# Designing a minibinder for a terminase small subunit

Our target is the terminase small subunit from an unclassified Caudoviricetes virus.

Target sequence: MPTVDWERIRAEYIAGGASIRNLADKYGISKDAVGRRAKAEKWKETRDKTATKVRQRTNERIVAQKADEAANNAVIAARIRSKLLLRLESEIDALPGSIGTESAKDIVKSEKGSGRREVVSKHWRLRDLTAAYKDLTADMDLADVDTEDIDATREEVYGDEDT

Starting binder: SEEIERMMAAVTLSVADELIEKFKPVPPPEEDIPLSPAELRRIILSKLDEVGFLTDETKRQVADRLQDSGYNNAEIVQMVQILVRVLQSL

Here is the predicted structure of the unmutated complex.
């Protein structure tokens, strides 16, 4: 009696990746015998149906994974936002009773004095835009800017924070 | 990772919006600083460069919101300093 395990051969064909010829060679069976049985039992139709189901389930898992990742990120973002909003309230509560122009002028001086034109975009600093920069600077009236005072103020007011 | 950057961008914009809303109770200065919109934007972006996790797009979006807020130049300069200090507290 032949001891051919047709259910195993069928399962391997339906899983994909193996041709009728490959299975015939692997199990030592006539290609015609495997082909006739595959045709009679509609192995190709079952394989195509199974492959479609696998693709559908794979897509469903990918969508679920993306949804879980988005939910986790939203929780993390909400926690960070809450921490930052508490710090924001502390900063607002610490503001003086009025915002003086002098405090803002110190910040402006610091930014204008932090190296020549460091805040100018590369487009502005492209070597051929010097004339446009000069015209803009002349119109701005920079009389309130003192480079030496800005450097000293910058070190005292802003300080370096390591963390 | 791109997901962390999107998360931090969204959080940053949310905090900026809250600052813009809550800053209103502070009395405005009587005298503003004469800055063109381009000069103000340059200062805002320079300050935001101090926050290492911000993308260029996020910095531009923050600058847009501050410049569209209705506050004057002096107020906006102080607000960006506050925002940077808050973000650096992470």
């Amino acid at each position: 009696m032949p001891t051919v395990d047709w259910e195993r051969i069928r399962a391997e064909y339906i899983a994909g990746g193996a041709s009728i010829r490959n299975l015939a060679d692997k199990y030592g069976i006539s290609k015609d015998a495997v082909g006739r049985r595959a045709k009679a039992e509609k192995w190709k139709e079952t394989r195509d149906k199974t492959a479609t189901k696998v693709r559908q389930r794979t897509n469903e898992r990918i969508v679920a994974q993306k949804a879980d990742e988005a939910a986790n990120n939203a929780v993390i973002a909400a926690r960070i936002r809450s921490k930052l909003l508490l710090r924001l309230e502390s900063e607002i509560d610490a503001l003086p009773g009025s915002i003086g122009t002098e405090s803002a002028k110190d910040i402006v001086k610091s930014e204008k004095g932090s190296g020549r034109r460091e805040v100018v975009s590369k487009h502005w600093r492209l070597r051929d835009l010097t004339a446009a920069y000069k015209d803009l600077t002349a119109d701005m009236d920079l009389a309130d800017v003192d480079t030496e005072d800005i450097d000293a103020t910058r070190e005292e007011v802003y300080g370096d924070e390591d963390t | 990772s791109e997901e962390i950057e999107r998360m931090m961008a969204a959080v940053t914009l949310s905090v900026a919006d809250e600052l813009i809303e809550k800053f209103k109770p502070v009395p405005p200065p009587e005298e503003d600083i004469p800055l063109s919109p381009a000069e103000l934007r340059r200062i805002i972006l320079s300050k935001l460069d101090e926050v290492g996790f911000l993308t260029d797009e996020t910095k531009r979006q923050v600058a847009d919101r501050l410049q569209d807020s209705g506050y004057n130049n002096a107020e906006i300069v102080q607000m960006v300093q506050i925002l940077v200090r808050v973000l650096q507290s992470l």

Every structure and every change in binding we discuss is a computer prediction, and none has been measured.

## 1. Ile43Ser and Val77Leu

Once we introduce Ile43Ser and Val77Leu, the predicted interaction stays about the same. Binder Ile43 originally rests against target Val108 and Glu111, and binder Val77 against target Ile107. The binder shifts, and neither replacement finds a lasting partner, so these contacts seem dispensable here. The starting sequence remains our working design.

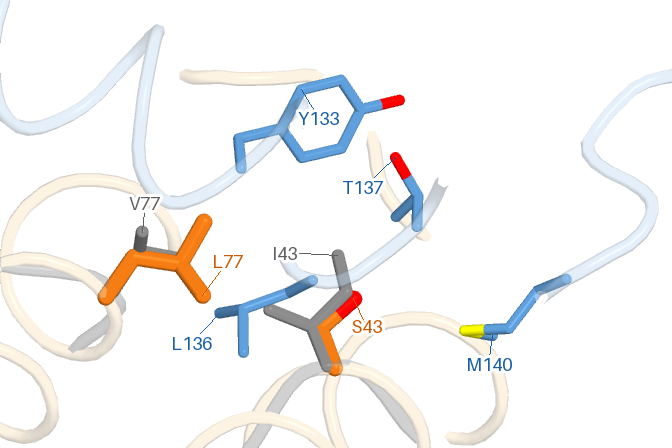
Val77Leu and Ile43Ser, with the old binder overlaid on the new pose, old side chains gray, new ones orange, and target Tyr133, Leu136, Thr137 and Met140 blue. Throughout, dashed lines are the polar contacts of just the one model drawn; the discussion ignores those that don't recur across predictions.

## 2. Met7Leu and Leu35Arg

We assess Met7Leu with Leu35Arg, and the binder is predicted to fall far below the working design. Binder Met7, in helix 1, had lain against target Ile76 and Ala77, and loop residue Leu35 against target Val108. Now no reliable placement emerges. Branching at 7 or charge beside a nonpolar valine could be responsible, and we keep neither.

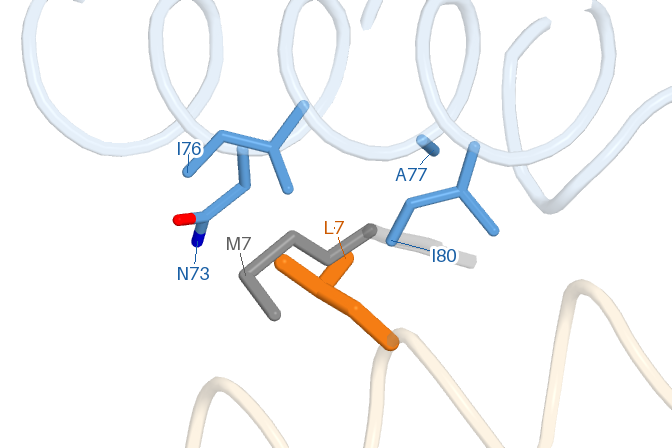
Met7Leu beside target Asn73, Ile76, Ala77 and Ile80.

## 3. Asp32Ser and Val86Tyr

The Asp32Ser and Val86Tyr mutations sharply reduce predicted affinity. Binder Asp32 has no regular partner, but Val86, in helix 4, nestles against target Leu84, Arg87 and Leu88. Tyrosine may be too large there, although the uncertain complex cannot confirm that. We drop both.

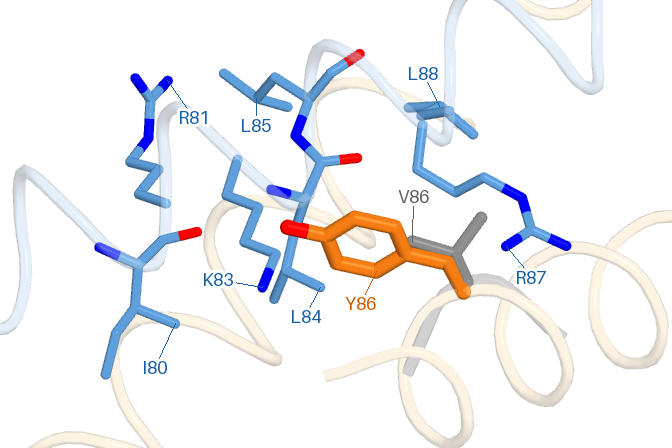
Val86Tyr overlaid on the earlier pose, near target Leu84, Arg87 and Leu88.

## 4. Glu18Val and Arg42Tyr

As for Glu18Val with Arg42Tyr, predicted binding is essentially unaffected. Binder Val18 meets target Leu85 and Leu88, just as the glutamate did. Tyr42 grazes target Glu111 and Ser114 through Arg117, where the arginine had no lasting contact. The pose shifts and binder Val15 picks up target Leu85, but without a net gain we leave both mutations behind.

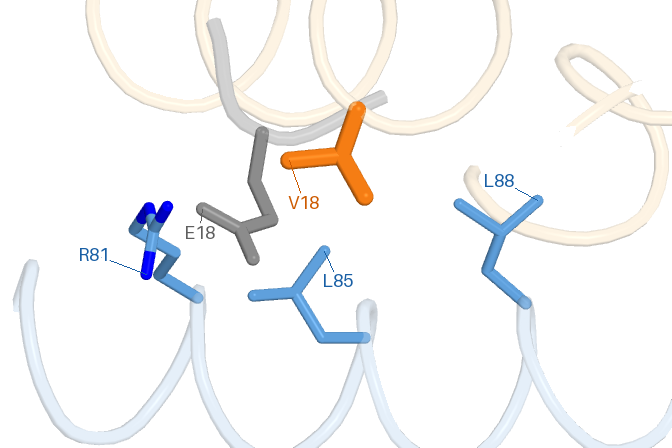
Glu18Val beside target Arg81, Leu85 and Leu88.

## 5. Gln78Phe and Leu90Ile

Here is the binder carrying Gln78Phe and Leu90Ile, which roughly matches the working design in predicted binding. Binder Phe78 settles against target Leu95 and Ile99, which the glutamine only brushed. In the shifted pose, binder Ile90 retains target Leu84 but loses Ile80. Perhaps gain and loss cancel, and the working design stands.

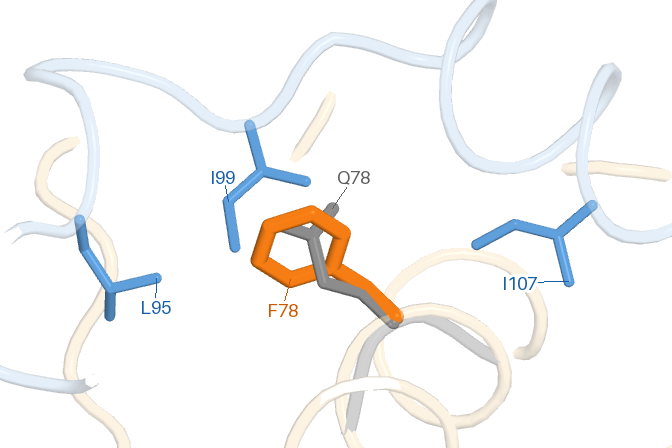
Gln78Phe near target Leu95, Ile99 and Ile107, with the old binder overlaid on the new pose.

## 6. Glu18Leu and Pro28Phe

Glu18Leu with Pro28Phe is worth a look, because it severely impairs predicted binding. The binder's position becomes uncertain. Leucine at 18 looks reasonable beside target Leu85 and Leu88, especially since valine was tolerated. Binder Pro28 has no lasting target contact, but it may hold its loop in shape. We cannot separate the effects, and discard both.

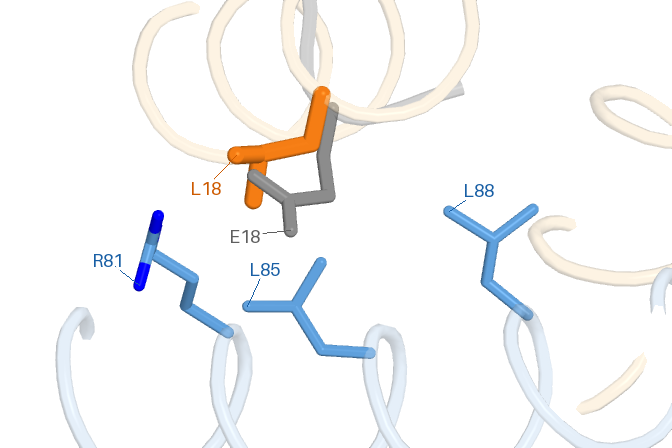
Glu18Leu overlaid on the earlier pose, beside target Arg81, Leu85 and Leu88.

## 7. Asp32Glu and Ala74Thr

Once Asp32Glu and Ala74Thr are in place, the modelled interaction is little changed. Binder position 32 stays acidic and unengaged, while 74 trades a glancing touch on target Ala104 for firmer contact with Thr101. As the pose shifts, binder Ile4, Ala10 and Leu19 reach target Leu126, Glu156 and Ile92, respectively. Extra contacts need not bring an advantage, and we keep the working design.

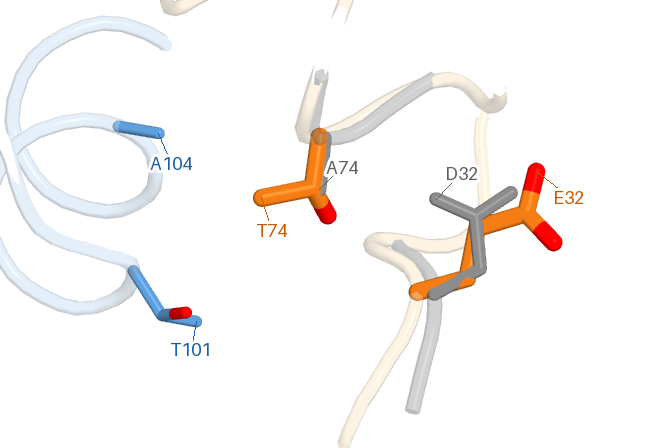
Ala74Thr and Asp32Glu with target Thr101 and Ala104, the old binder overlaid on the new pose.

## 8. Arg42Ala and Ile82Phe

Testing Arg42Ala with Ile82Phe, we find predicted binding far weaker than the working design's. Binder Arg42 had no regular partner, whereas Ile82 fitted against target Glu91 and Leu95. A rigid ring might crowd that spot, but there is no dependable complex to inspect. Neither mutation stays.

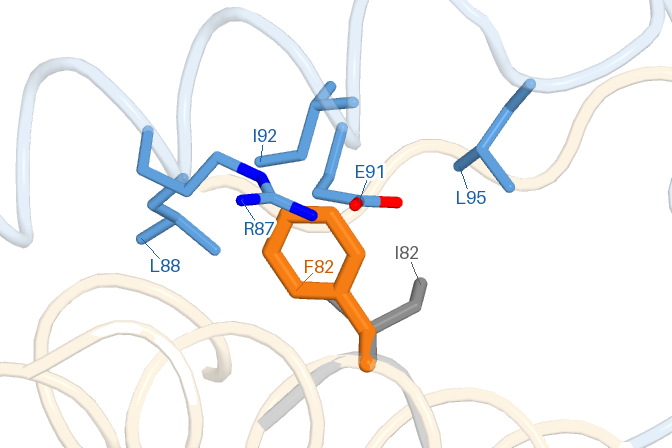
Ile82Phe overlaid on the earlier pose, near target Leu88, Glu91 and Leu95.

## 9. Met7Phe and Gln78Glu

The Met7Phe and Gln78Glu pair greatly lowers predicted affinity, leaving the binding arrangement unresolved. Phenylalanine may fit target Ile76 and Ala77 less readily than flexible methionine. Glutamate at binder 78 also brings negative charge toward target Leu95 and Ile99. Either could hurt, and we set both aside.

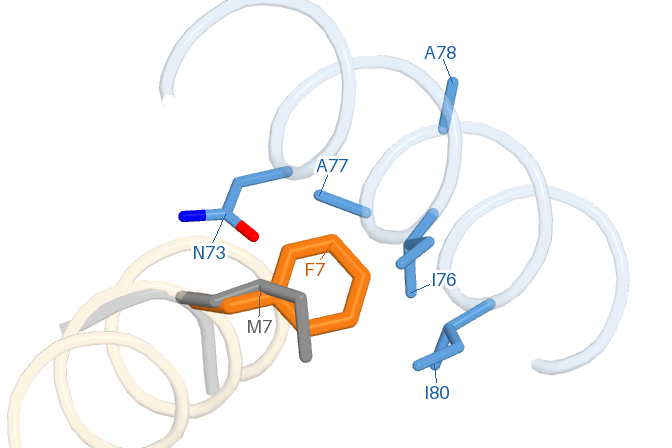
Met7Phe overlaid on the earlier pose, near target Ile76, Ala77 and Ile80.

## 10. Met7Tyr and Val77Ser

With Met7Tyr and Val77Ser, predicted binding suffers, so we retain neither. In a shifted pose, binder Tyr7 keeps target Ala77 but exchanges Ile76 for Asn73 and Ala74. Binder Ser77 loses target Ile107. That contact also disappeared without a net cost in design 1, which casts suspicion on replacing Met7, though nothing isolates it.

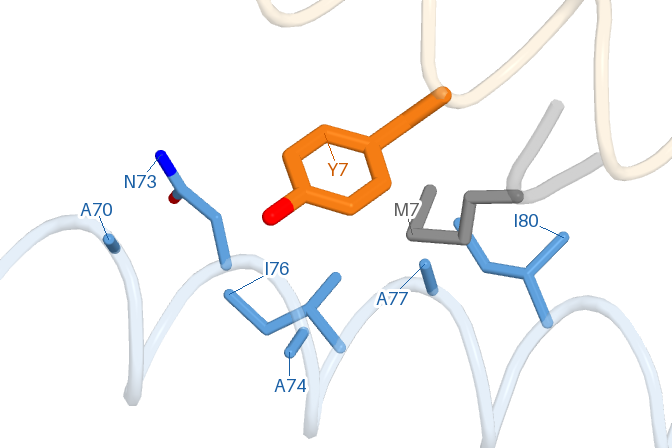
Met7Tyr beside target Asn73, Ala74, Ile76 and Ala77.

## 11. Val11Ile and Leu35Met

Now we see the binder with Val11Ile and Leu35Met, predicted to bind about as well as the working design. Binder Ile11 keeps target Ala77 and Arg81 and adds Ile80, while Met35 preserves the contact with target Val108. The pose shifts, bringing binder Ile4 to target Leu129. These conservative hydrophobic swaps appear tolerated, but are not adopted.

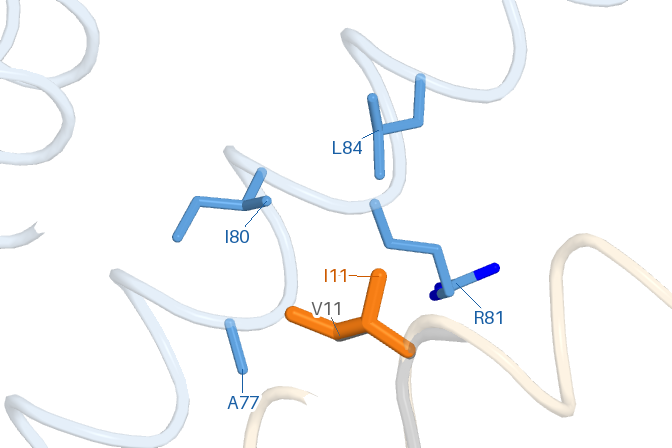
Val11Ile near target Ala77, Ile80 and Arg81, with the old binder overlaid on the new pose.

## 12. Asp32Lys and Arg42Val

Asp32Lys with Arg42Val deserves attention, because it impairs predicted binding. Neither original residue had a lasting target partner. Binder Lys32 still has none, and Val42 merely brushes target Met140, yet the binder adopts a different pose. The contacts do not explain the loss, and we keep the working design.

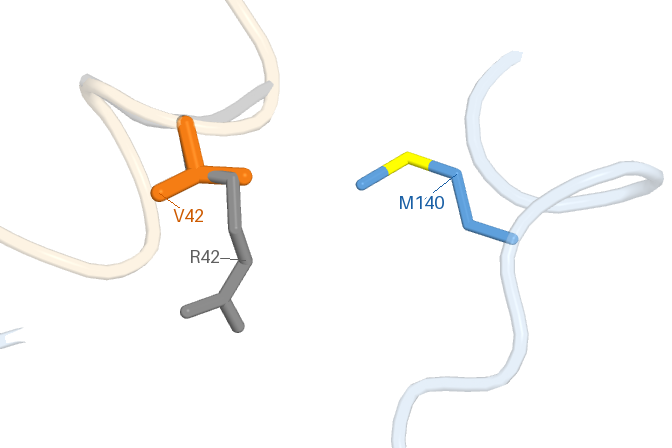
Arg42Val near target Met140, with the old binder overlaid on the new pose.

## 13. Glu39Trp and Leu90Trp

Once we add Glu39Trp and Leu90Trp, the predicted interaction weakens drastically. Binder Glu39 had skimmed target Lys112, and the terminal Leu90 had leaned on target Ile80 and Leu84. Tryptophan may be too bulky at either site, though no trustworthy placement remains to show us. Both go.

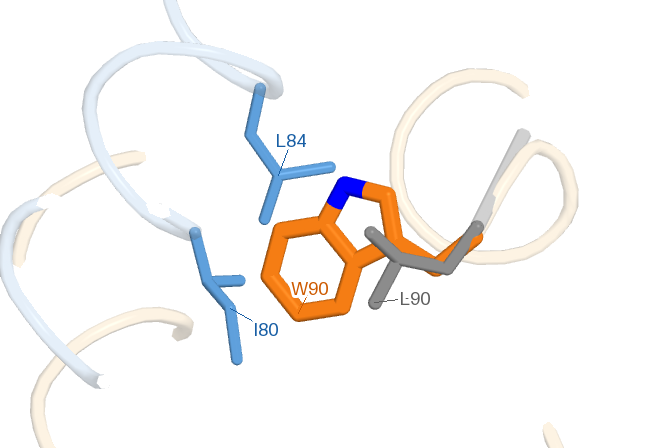
Leu90Trp overlaid on the earlier pose, beside target Ile80 and Leu84.

## 14. Val11Met and Gln81Trp

We assess Val11Met with Gln81Trp, and predicted binding falls far short of the working design. Binder Val11 had sat against target Ala77 and Arg81, and binder Gln81 against target Ile107. Position 11 accepted isoleucine, but a longer methionine there, or tryptophan at 81, may overfill the space. The complex is too uncertain to say, and we discard both.

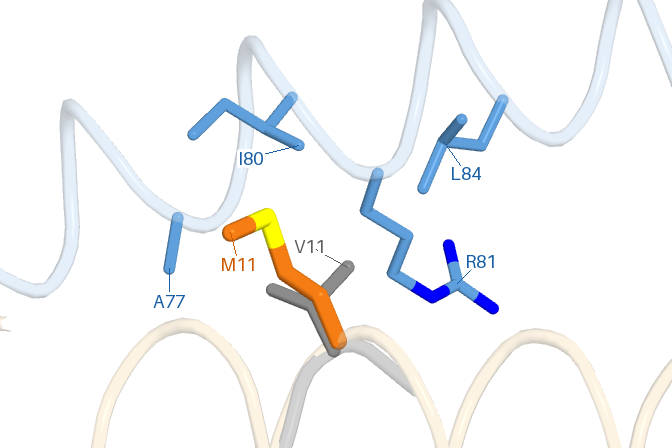
Val11Met overlaid on the earlier pose, near target Ala77, Ile80 and Arg81.

## 15. Glu50His and Glu75Gln

The Glu50His and Glu75Gln mutations enhance predicted affinity. Binder Glu50, in helix 2, had placed its negative charge close to target Glu111. In the shifted pose, His50 forms a hydrogen bond with that glutamate. Binder position 75 has no lasting target contact before or after. Relieving repulsion is a plausible explanation, although Gln75 may contribute too. Both mutations enter the working design.

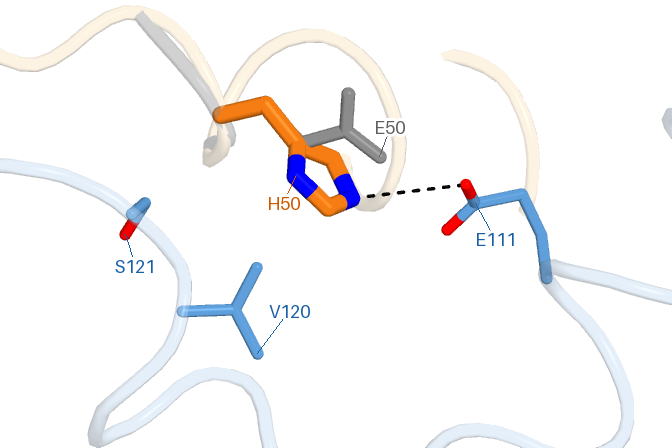
Glu50His near target Glu111, Val120 and Ser121, with the old binder overlaid on the new pose.

## 16. Gln78Lys and Leu90Lys

Turning to Gln78Lys and Leu90Lys, predicted binding improves over design 15. Binder Lys78 rests against target Ile99, as the glutamine does in that design. Lys90 gives up target Ile80 and Leu84 and lightly touches Arg87 and Asp135.

The new contacts of note lie in helix 1. Binder Glu5 and Glu18 form salt bridges with target Arg125 and Arg81, respectively, and Met8 reaches target Leu136. The benefit may therefore be indirect, and we cannot assign it to either lysine. We carry both forward.

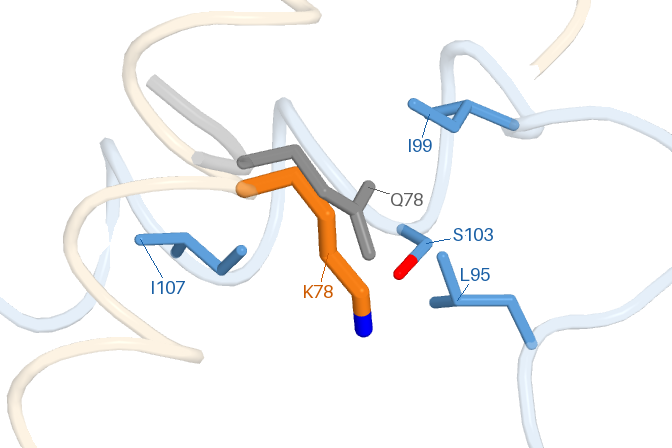
Gln78Lys beside target Leu95, Ile99, Ser103 and Ile107.

## What this target wants from a binder

Our best design combines Glu50His, Glu75Gln, Gln78Lys and Leu90Lys. It is predicted to bind far better than the start, with a confidently modelled interface.

Final binder: SEEIERMMAAVTLSVADELIEKFKPVPPPEEDIPLSPAELRRIILSKLDHVGFLTDETKRQVADRLQDSGYNNAQIVKMVQILVRVLQSK

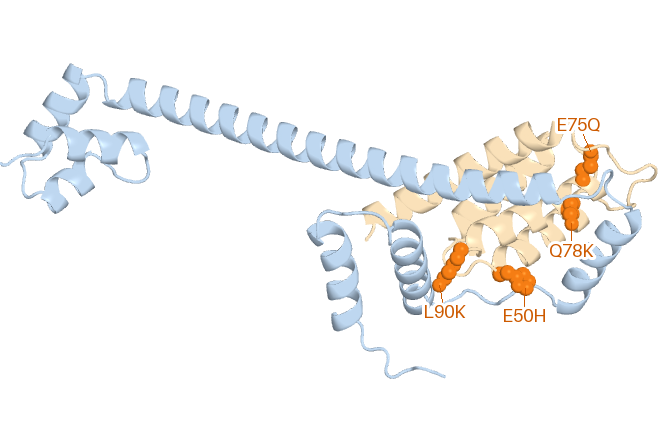
The final complex, with the target pale blue, the binder pale orange and side chains that differ from the start as orange spheres.

The predictions favor moderately sized hydrophobic side chains along the target helix running from Ile76 to Leu95. Binder Met7, Met8, Val11, Val15 and Leu19 follow it from helix 1, joined by Ile82 and Val86 from helix 4. Binder Phe23 and Val26 cover target Ile99, Ile33 and Leu35 cover Ala104 and Val108, and Ile4 and Phe53 meet Leu129.

Around that core, they favor complementary polar groups. Binder Glu5, Glu18 and Asp49 pair with target Arg125, Arg81 and Arg116, while binder Lys22 and Arg85 pair with target Glu89 and Glu91. Target Glu111 is best served by hydrogen bond donors and positive charge, here binder Ser46, Lys47 and His50. The favored design also has neutral glutamine at 75 and lysines at 78 and 90.

Because the mutations came in pairs, the warnings are tentative. The predictions lean against an acid facing target Glu111, against replacing binder Met7 or Pro28, and against charge at binder 35 or an acid at 78. They also disfavor large aromatics at binder 81, 82, 86 and 90, where the fit may leave little room to grow.